Side-chain chemistry at a modelled nanobody–glutaredoxin interface

A site that mixes greasy side chains with exposed backbone poses a double problem: a binder must cover the nonpolar surface while replacing the hydrogen bonds that the backbone otherwise makes to water. The target here was a glutaredoxin family protein from Psychrobacter, and the binder was a nanobody. All structures and binding effects described were inferred by computation, not observed.

Target sequence: MHNDNNIEVLRARVIAASPNLNTTENSNQWWLLGTSGCHLCDIAEQIITQFQAVQPISYQYVDIADFDETLMMEFATTIPVILTPSKRLDYPFSVMDLQQLLAHN

Starting nanobody: QVQLVESGGGLVQAGGSLRLSCAASGYTGSILIMGWYRQAPGKERELVAGILVGVGKTYYADSVKGRFTISRDNAKNTVYLQMNSLKPEDTAVYYCAALDNGYVRKLYWGQGTQVTVSS

Modelled complex:
């Protein structure tokens, strides 16, 4: 109960803070939170691309620099972060972690 | 591999101004955030201001908004904190911080510089 409620609130804040975000609620539509100059975010995109070769997910890159200060600071020290409709996954993660994320979504 | 050296602290009367500097050296190419924290005696270290290095977006604690300004000289890997309208409650040790987000996420701290605001 508590973990699903927390992610729904967090996603609503991200939607409100990101005017260019596609807000279609598709369970196979993931968000990768990052920003320019984030080398770990580049690594995360490579991992997600490897995962896309075997699983039918899509993702949108969400730049936390577009957020208001309060929300940006909640992510600034943890990016890259994947948000799904029901889960949050912070780096580090592997293709196996993405398989588990999708299976438990 | 990242060293941070602060300067510019000191004693100042309430209402006055100070400018802090923090120079970063070493392997600085993957620094994502530079900023300032402060710690007053008996209190926890708290965020003051920060800058997202790539796009230059700044952010501030509510207690300093409108009085403090963070800026960065990209060519020198140096950030500044211009502190205006100083109050006795701004008295603290001010620490420069840098978040390196290359292949291992790592937060680096400077040695700290004392700011004392007298009434």
């Amino acid at each position: 109960m508590h973990n699903d409620n927390n992610i729904e609130v967090l996603r609503a804040r991200v939607i409100a803070a990101s005017p260019n975000l596609n807000t279609t609620e598709n369970s196979n539509q993931w968000w990768l939170l990052g920003t320019s100059g984030c080398h770990l975010c580049d690594i995360a995109e490579q991992i997600i691309t490897q995962f896309q070769a075997v699983q039918p997910i899509s993702y949108q890159y969400v730049d936390i620099a577009d957020f208001d200060e309060t929300l940006m600071m909640e992510f600034a020290t943890t990016i890259p972060v994947i948000l799904t409709p029901s889960k949050r996954l912070d780096y580090p993660f592997s293709v196996m972690d993405l398989q588990q994320l999708l299976a438990h979504n | 591999q990242v060293q941070l050296v602060e300067s510019g602290g000191g004693l100042v009367q309430a209402g006055g101004s100070l400018r802090l500097s923090c120079a970063a050296s070493g392997y600085t190419g993957s620094i994502l955030i530079m900023g300032w924290y402060r710690q007053a005696p008996g209190k926890e270290r708290e965020l003051v201001a920060g800058i997202l290095v790539g796009v230059g977006k700044t952010y501030y604690a509510d207690s300093v908004k409108g009085r403090f300004t963070i800026s960065r000289d990209n060519a020198k890997n140096t950030v500044y904190l211009q502190m205006n309208s100083l109050k006795p409650e701004d008295t603290a040790v001010y620490y420069c911080a840098a978040l390196d987000n290359g292949y291992v996420r790592k937060l680096y701290w400077g040695q700290g510089t004392q700011v004392t605001v007298s009434s």

Numbering ran sequentially along each chain, without an antibody scheme. In the starting model, the nanobody's CDR1 placed L32 against target C38 and I79, and I33 against target A76. In CDR2, L52, K57 and Y59 gathered around target M72, while framework K65 formed a salt bridge with target E69. In CDR3, L99 lay on target T77, and N101 and R105 hydrogen-bonded to the target backbone. Each round mutated the current lead, initially this starting nanobody.

Round 1 combined Y59G with R105T, and the pair was predicted to be strongly detrimental to binding. No reliable complex emerged. Y59 had covered target E69, M72 and M73, while R105 had lain against target L40 and T78 and hydrogen-bonded to the backbone of T77, T78 and I79. Glycine has no side chain and threonine little reach, so either loss could have been responsible.

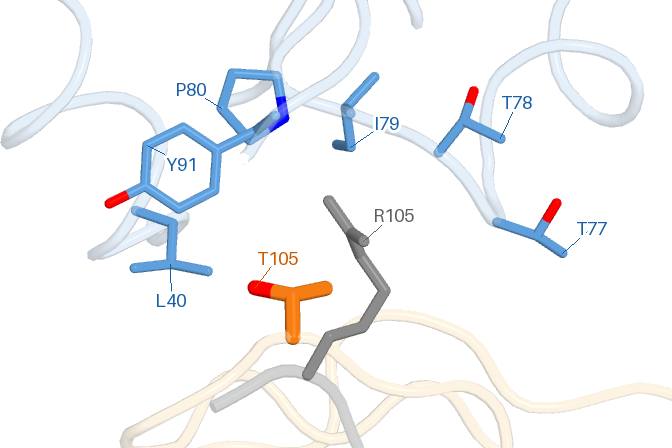
R105T beside target L40, T77, T78, I79 and Y91, with the old side chain gray, the new one orange and target residues blue. Each close-up shows one of several predicted models, with close polar atoms joined by dashes; the text counts only contacts that most of the models share.

Round 2 tested T58A and R105Y, which were flagged as a possible affinity loss. The binding geometry was again uncertain. T58 had only grazed target E69, making R105Y the likelier cause: a rigid phenol may have been unable to reach the backbone carbonyls as arginine did.

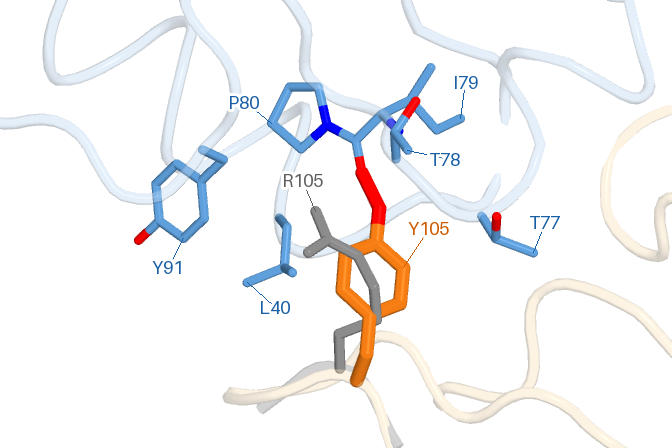
R105Y near target L40, T77, T78, I79 and Y91.

In round 3, the L32E and R105D variant ranked far below the current lead for predicted binding. It could not be placed with confidence. Carboxylates probably suited neither position, since L32 had occupied a nonpolar patch on target C38 and I79, and aspartate at 105 could not donate hydrogen bonds to backbone carbonyls.

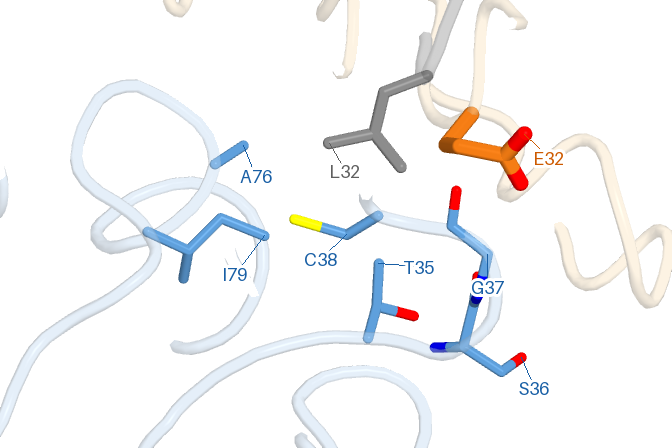
L32E near target G37, C38, A76 and I79.

Round 4 introduced L32N and L52F, and the variant was expected to bind worse. No dependable pose was found. Asparagine would have brought a polar amide to target C38 and I79, and phenylalanine may have crowded target M72, where L52 had rested. The starting nanobody remained the current lead.

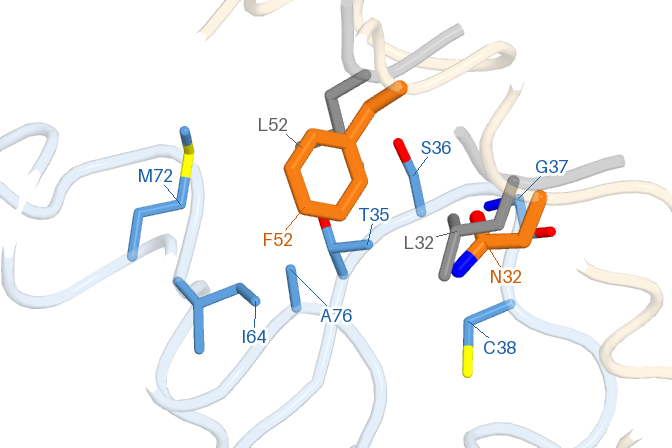
L32N and L52F near target C38, I64, M72 and A76.

In round 5, K57R and T58S tightened the modelled hold on the target. R57 kept lysine's hydrogen bonds to the backbone of target A65 and F67 and its packing on M72, while packing on A65 passed to nanobody V55. S58 only brushed target E69 and M72. The guanidinium group may have served the carbonyls better than an amine, though the mutations were not separated. Both were carried forward.

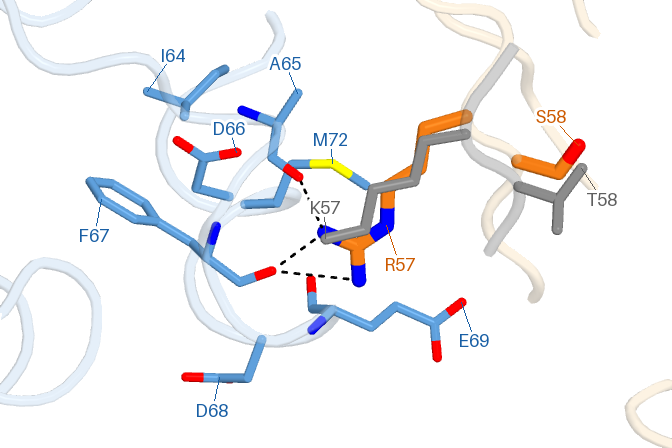
K57R and T58S beside target A65, F67, E69 and M72.

Round 6 brought together I31V, R57N and L99F, a set computed to be detrimental. The shorter N57 still hydrogen-bonded to the backbone of target A65 but no longer to F67, a plausible source of the loss. F99 packed on target T77 as leucine had, position 31 made no lasting contact either way, and nanobody R105 gained packing on target Y91.

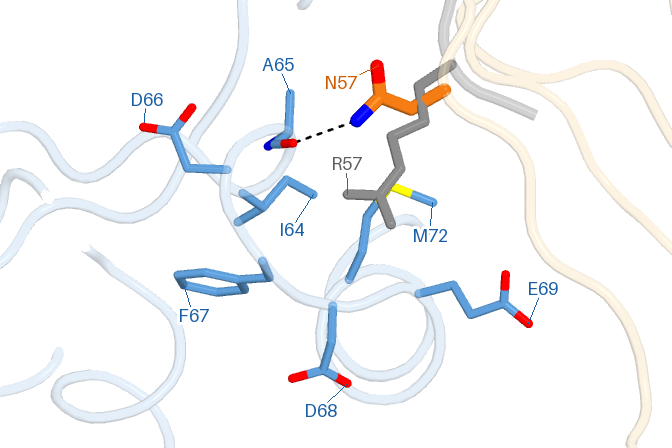
R57N beside target A65, F67 and M72.

Round 7 paired I31V with R57W and drew a flag for a possible large affinity loss. W57 lay against target D68 and M72 but gave up the backbone hydrogen bonds to A65 and F67. With V31 still making no steady contact, the result suggested that aromatic bulk could not replace those bonds, even though nanobody Y59 gained packing on target A76.

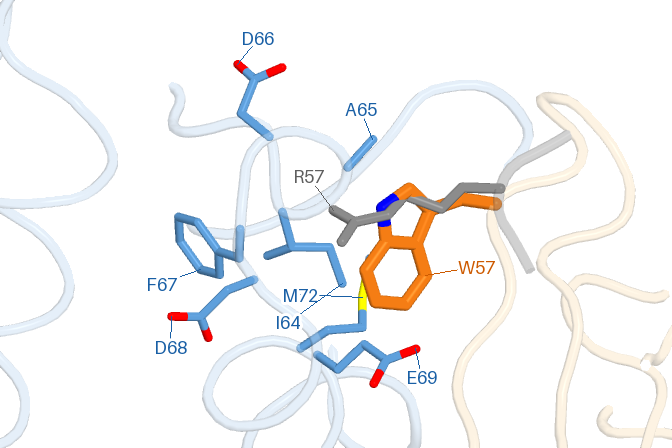
R57W beside target A65, F67, D68 and M72.

In round 8, the L32I, R57L and Y59F variant ranked below the current lead in predicted binding. I32 and F59 preserved the contacts of the residues they replaced. L57 packed on target A65 and M72, but its hydrocarbon side chain could not hydrogen-bond. That deficit probably outweighed new contacts from nanobody L52 to target A65 and from nanobody N101 to target C38 and H39.

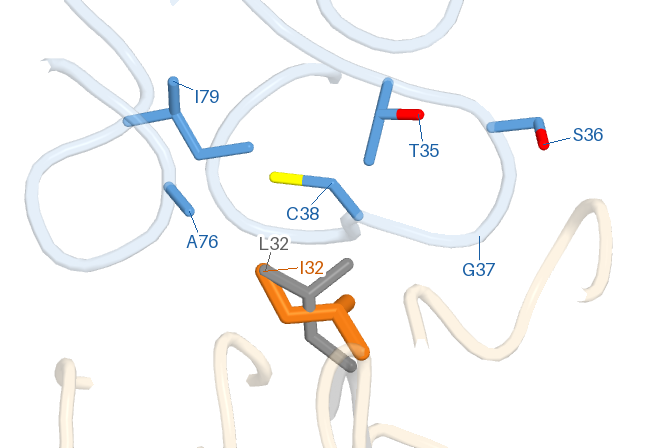
L32I near target C38, A76 and I79.

Round 9 tried I31F and Y103W, and the variant was predicted to bind worse. F31 found no steady partner, whereas W103 packed on target I43, which tyrosine had barely reached. Nearby, nanobody N101 lost its packing on target L40 and its hydrogen bonds to L40 and I79, bonding to the G37 backbone instead. The larger ring may have gained its contact by displacing part of CDR3.

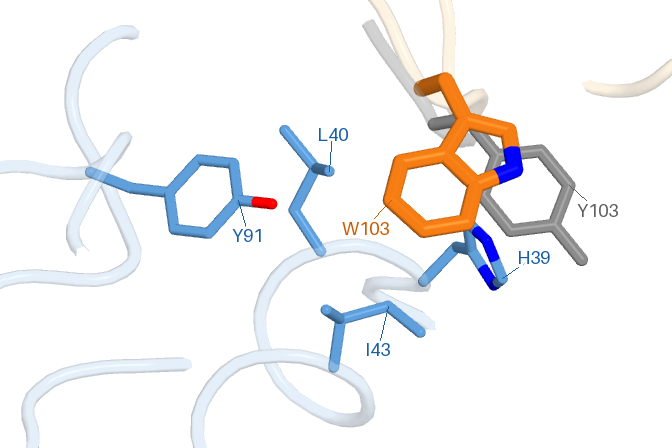
Y103W near target H39, L40, I43 and Y91.

In round 10, G54I and R57K left the computed hold about as it was. I54 added packing on target S36 and G37, and K57 retained the backbone hydrogen bonds to target A65 and F67. Either both mutations mattered little or their effects offset each other. The round 5 design stayed the current lead.

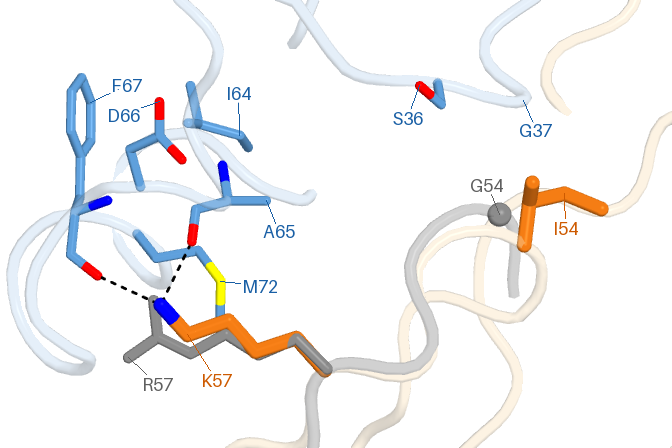
G54I and R57K beside target S36, G37, A65, F67 and M72.

Round 11 combined V55A with R105H, and the pair was predicted to benefit binding. H105 kept the hydrogen bond to the backbone of target I79, gave up those to T77 and T78, and packed on L40 as well as T78. Nanobody N101 gained a hydrogen bond to the target H39 backbone, while A55 largely withdrew from target A65. A compact ring able to both pack and donate may have suited position 105, but neither mutation could be credited alone. Both entered the current lead.

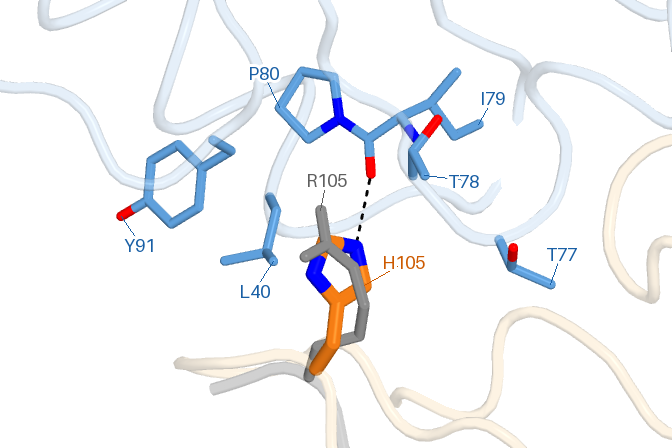
R105H beside target L40, T77, T78 and I79.

Round 12 tested L99G and G102K, flagged as a possible steep drop in affinity. G99 lost leucine's packing on target T77, and K102 lost the hydrogen bond that the glycine backbone had made to target H39. Nanobody I33, Y59 and Y60 also lost contacts with target T77, M72 and E69, respectively, suggesting that the disturbance spread beyond CDR3.

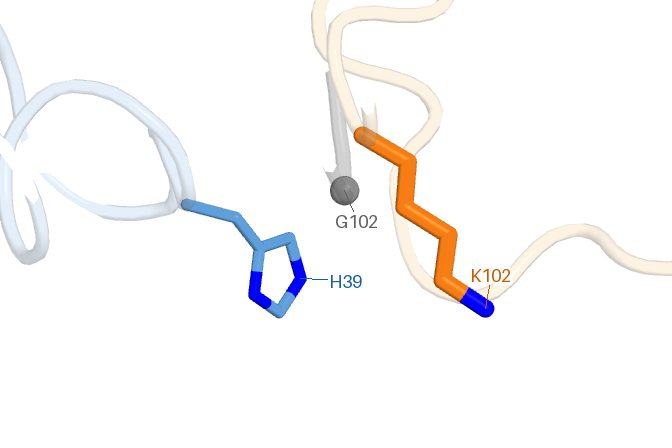
G102K near target H39.

In round 13, the R57V and L99A variant fell far below the current lead for predicted binding. The model gave no trustworthy complex. Valine could not supply arginine's hydrogen bonds to target A65 and F67, and alanine offered little to pack on target T77, so separate anchors were probably weakened at once.

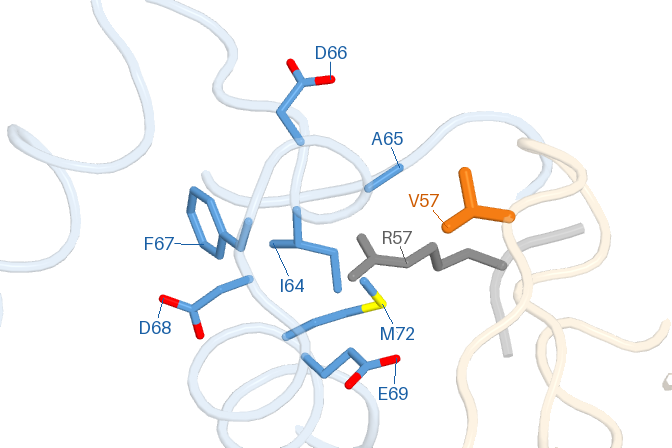
R57V near target A65, F67 and M72.

Round 14 introduced I33V, Y103R and L107D, and the variant was expected to bind better. V33 retreated from target T77 and only grazed A76, on which nanobody L52 now packed. R103 merely brushed target L40, D107 had no stable contact, and nanobody H105 lost its packing on target T78. These contacts did not explain the gain. All three mutations were carried forward.

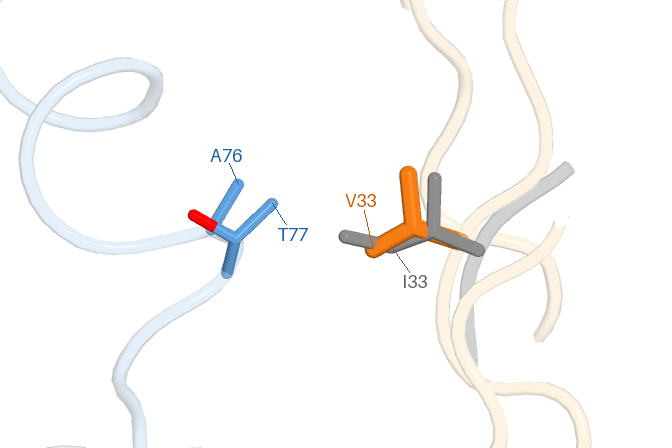
I33V near target A76 and T77.

In round 15, S30L and S58N left the modelled hold much looser. L30 packed on target H39 as serine had, and N58 stayed at the fringe of target E69. Elsewhere, nanobody L52 left target A76, and N101 exchanged its backbone-to-backbone hydrogen bond with target L40 for one from its side chain. The larger residues may have shifted the loops, although the contacts did not clearly account for so large a loss.

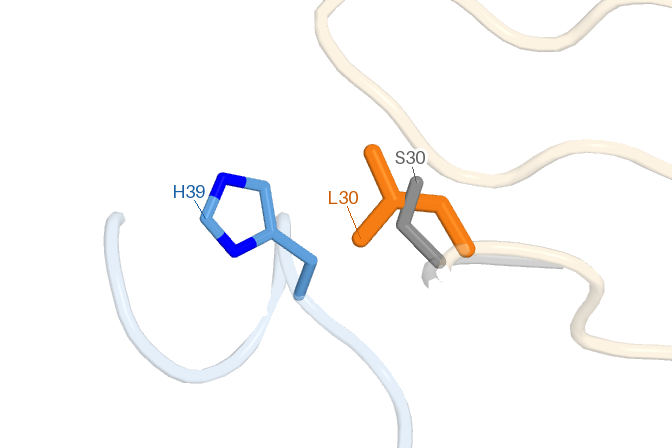
S30L beside target H39.

Round 16 paired Y59I with G102T, computed to be strongly detrimental. I59 still covered target E69, M72 and M73 but fell short of A76. T102 made a backbone hydrogen bond to target H39, yet nanobody L52, R57 and Y60 lost contacts with target A76, A65 and E69, respectively. Losing the broad ring, restricting the glycine's backbone freedom, or both, may have unseated the binder.

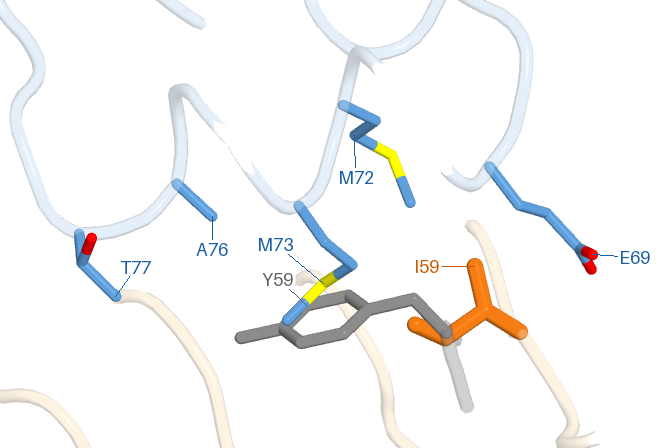
Y59I beside target E69, M72, M73 and A76.

Round 17 combined G54Y, A55G and S58D, which were flagged as a possible severe affinity loss. No pose could be assigned confidently, and the original residues had touched the target only lightly. Aspartate near target E69 may have been repelled, and moving the glycine may have reshaped the CDR2 turn. Bulk at 54 was a less certain culprit, given round 10.

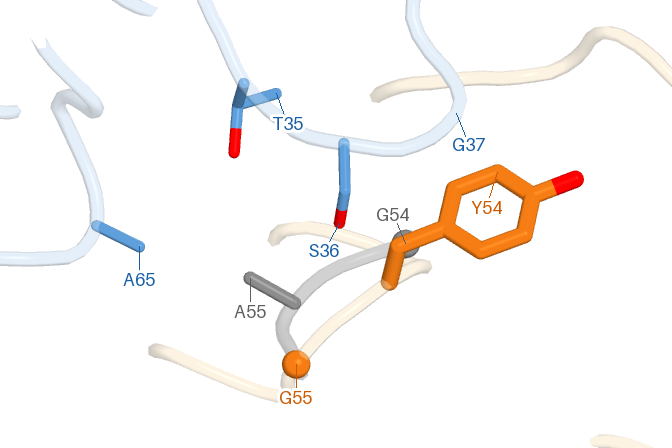
G54Y and A55G near target T35, S36, G37 and A65.

In round 18, the A55V and G102H variant ranked lower than the current lead for predicted binding. V55 regained packing on target A65 as nanobody R57 lost it, and H102 made a backbone hydrogen bond to target H39. These contacts offered no clear explanation, though every variant that replaced G102 had fared worse, consistent with a loop that favored glycine there.

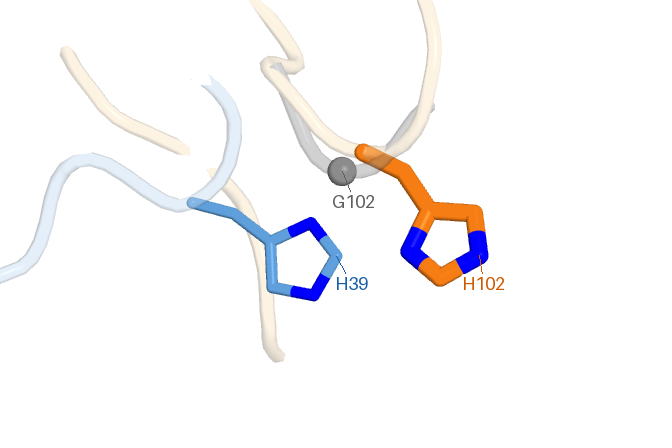
G102H beside target H39.

The round 14 design was therefore the best overall. It carried I33V, V55A, K57R, T58S, Y103R, R105H and L107D, had a confidently modelled interface, and was predicted to bind far better than the starting nanobody.

Final nanobody: QVQLVESGGGLVQAGGSLRLSCAASGYTGSILVMGWYRQAPGKERELVAGILVGAGRSYYADSVKGRFTISRDNAKNTVYLQMNSLKPEDTAVYYCAALDNGRVHKDYWGQGTQVTVSS

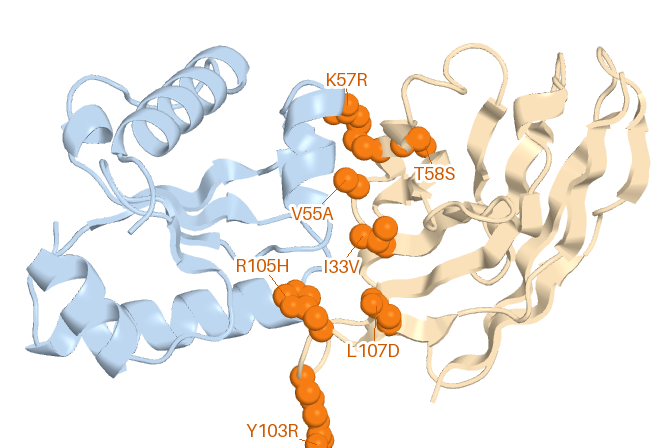
The final complex, with the target pale blue, the nanobody pale orange and side chains that differ from the start as orange spheres.

Overall, the predictions favored a binder that set hydrogen-bond donors against the target's exposed backbone, with nonpolar packing around them. Nanobody position 57 called for a long cationic donor, arginine or lysine, reaching target A65 and F67. At 105, histidine featured in the best design, bonding to the target I79 backbone and packing on L40, while N101 engaged target C38, H39 and L40. The favored packing came from L32 on target C38 and I79, L52 on target I64, M72 and A76, L99 on target T77, and the Y59 ring across target E69, M72, M73 and A76. The framework added L47 against target M73, and the Y60 backbone and K65 charge toward target E69.

The predictions disfavored short or nonpolar side chains at 57, polar ones at 32, truncation at 59 or 99, and threonine, tyrosine or aspartate at 105. They also argued for keeping 30 and 58 small and 102 as glycine. Because every round changed more than one residue, these preferences remained inferences from combinations of mutations.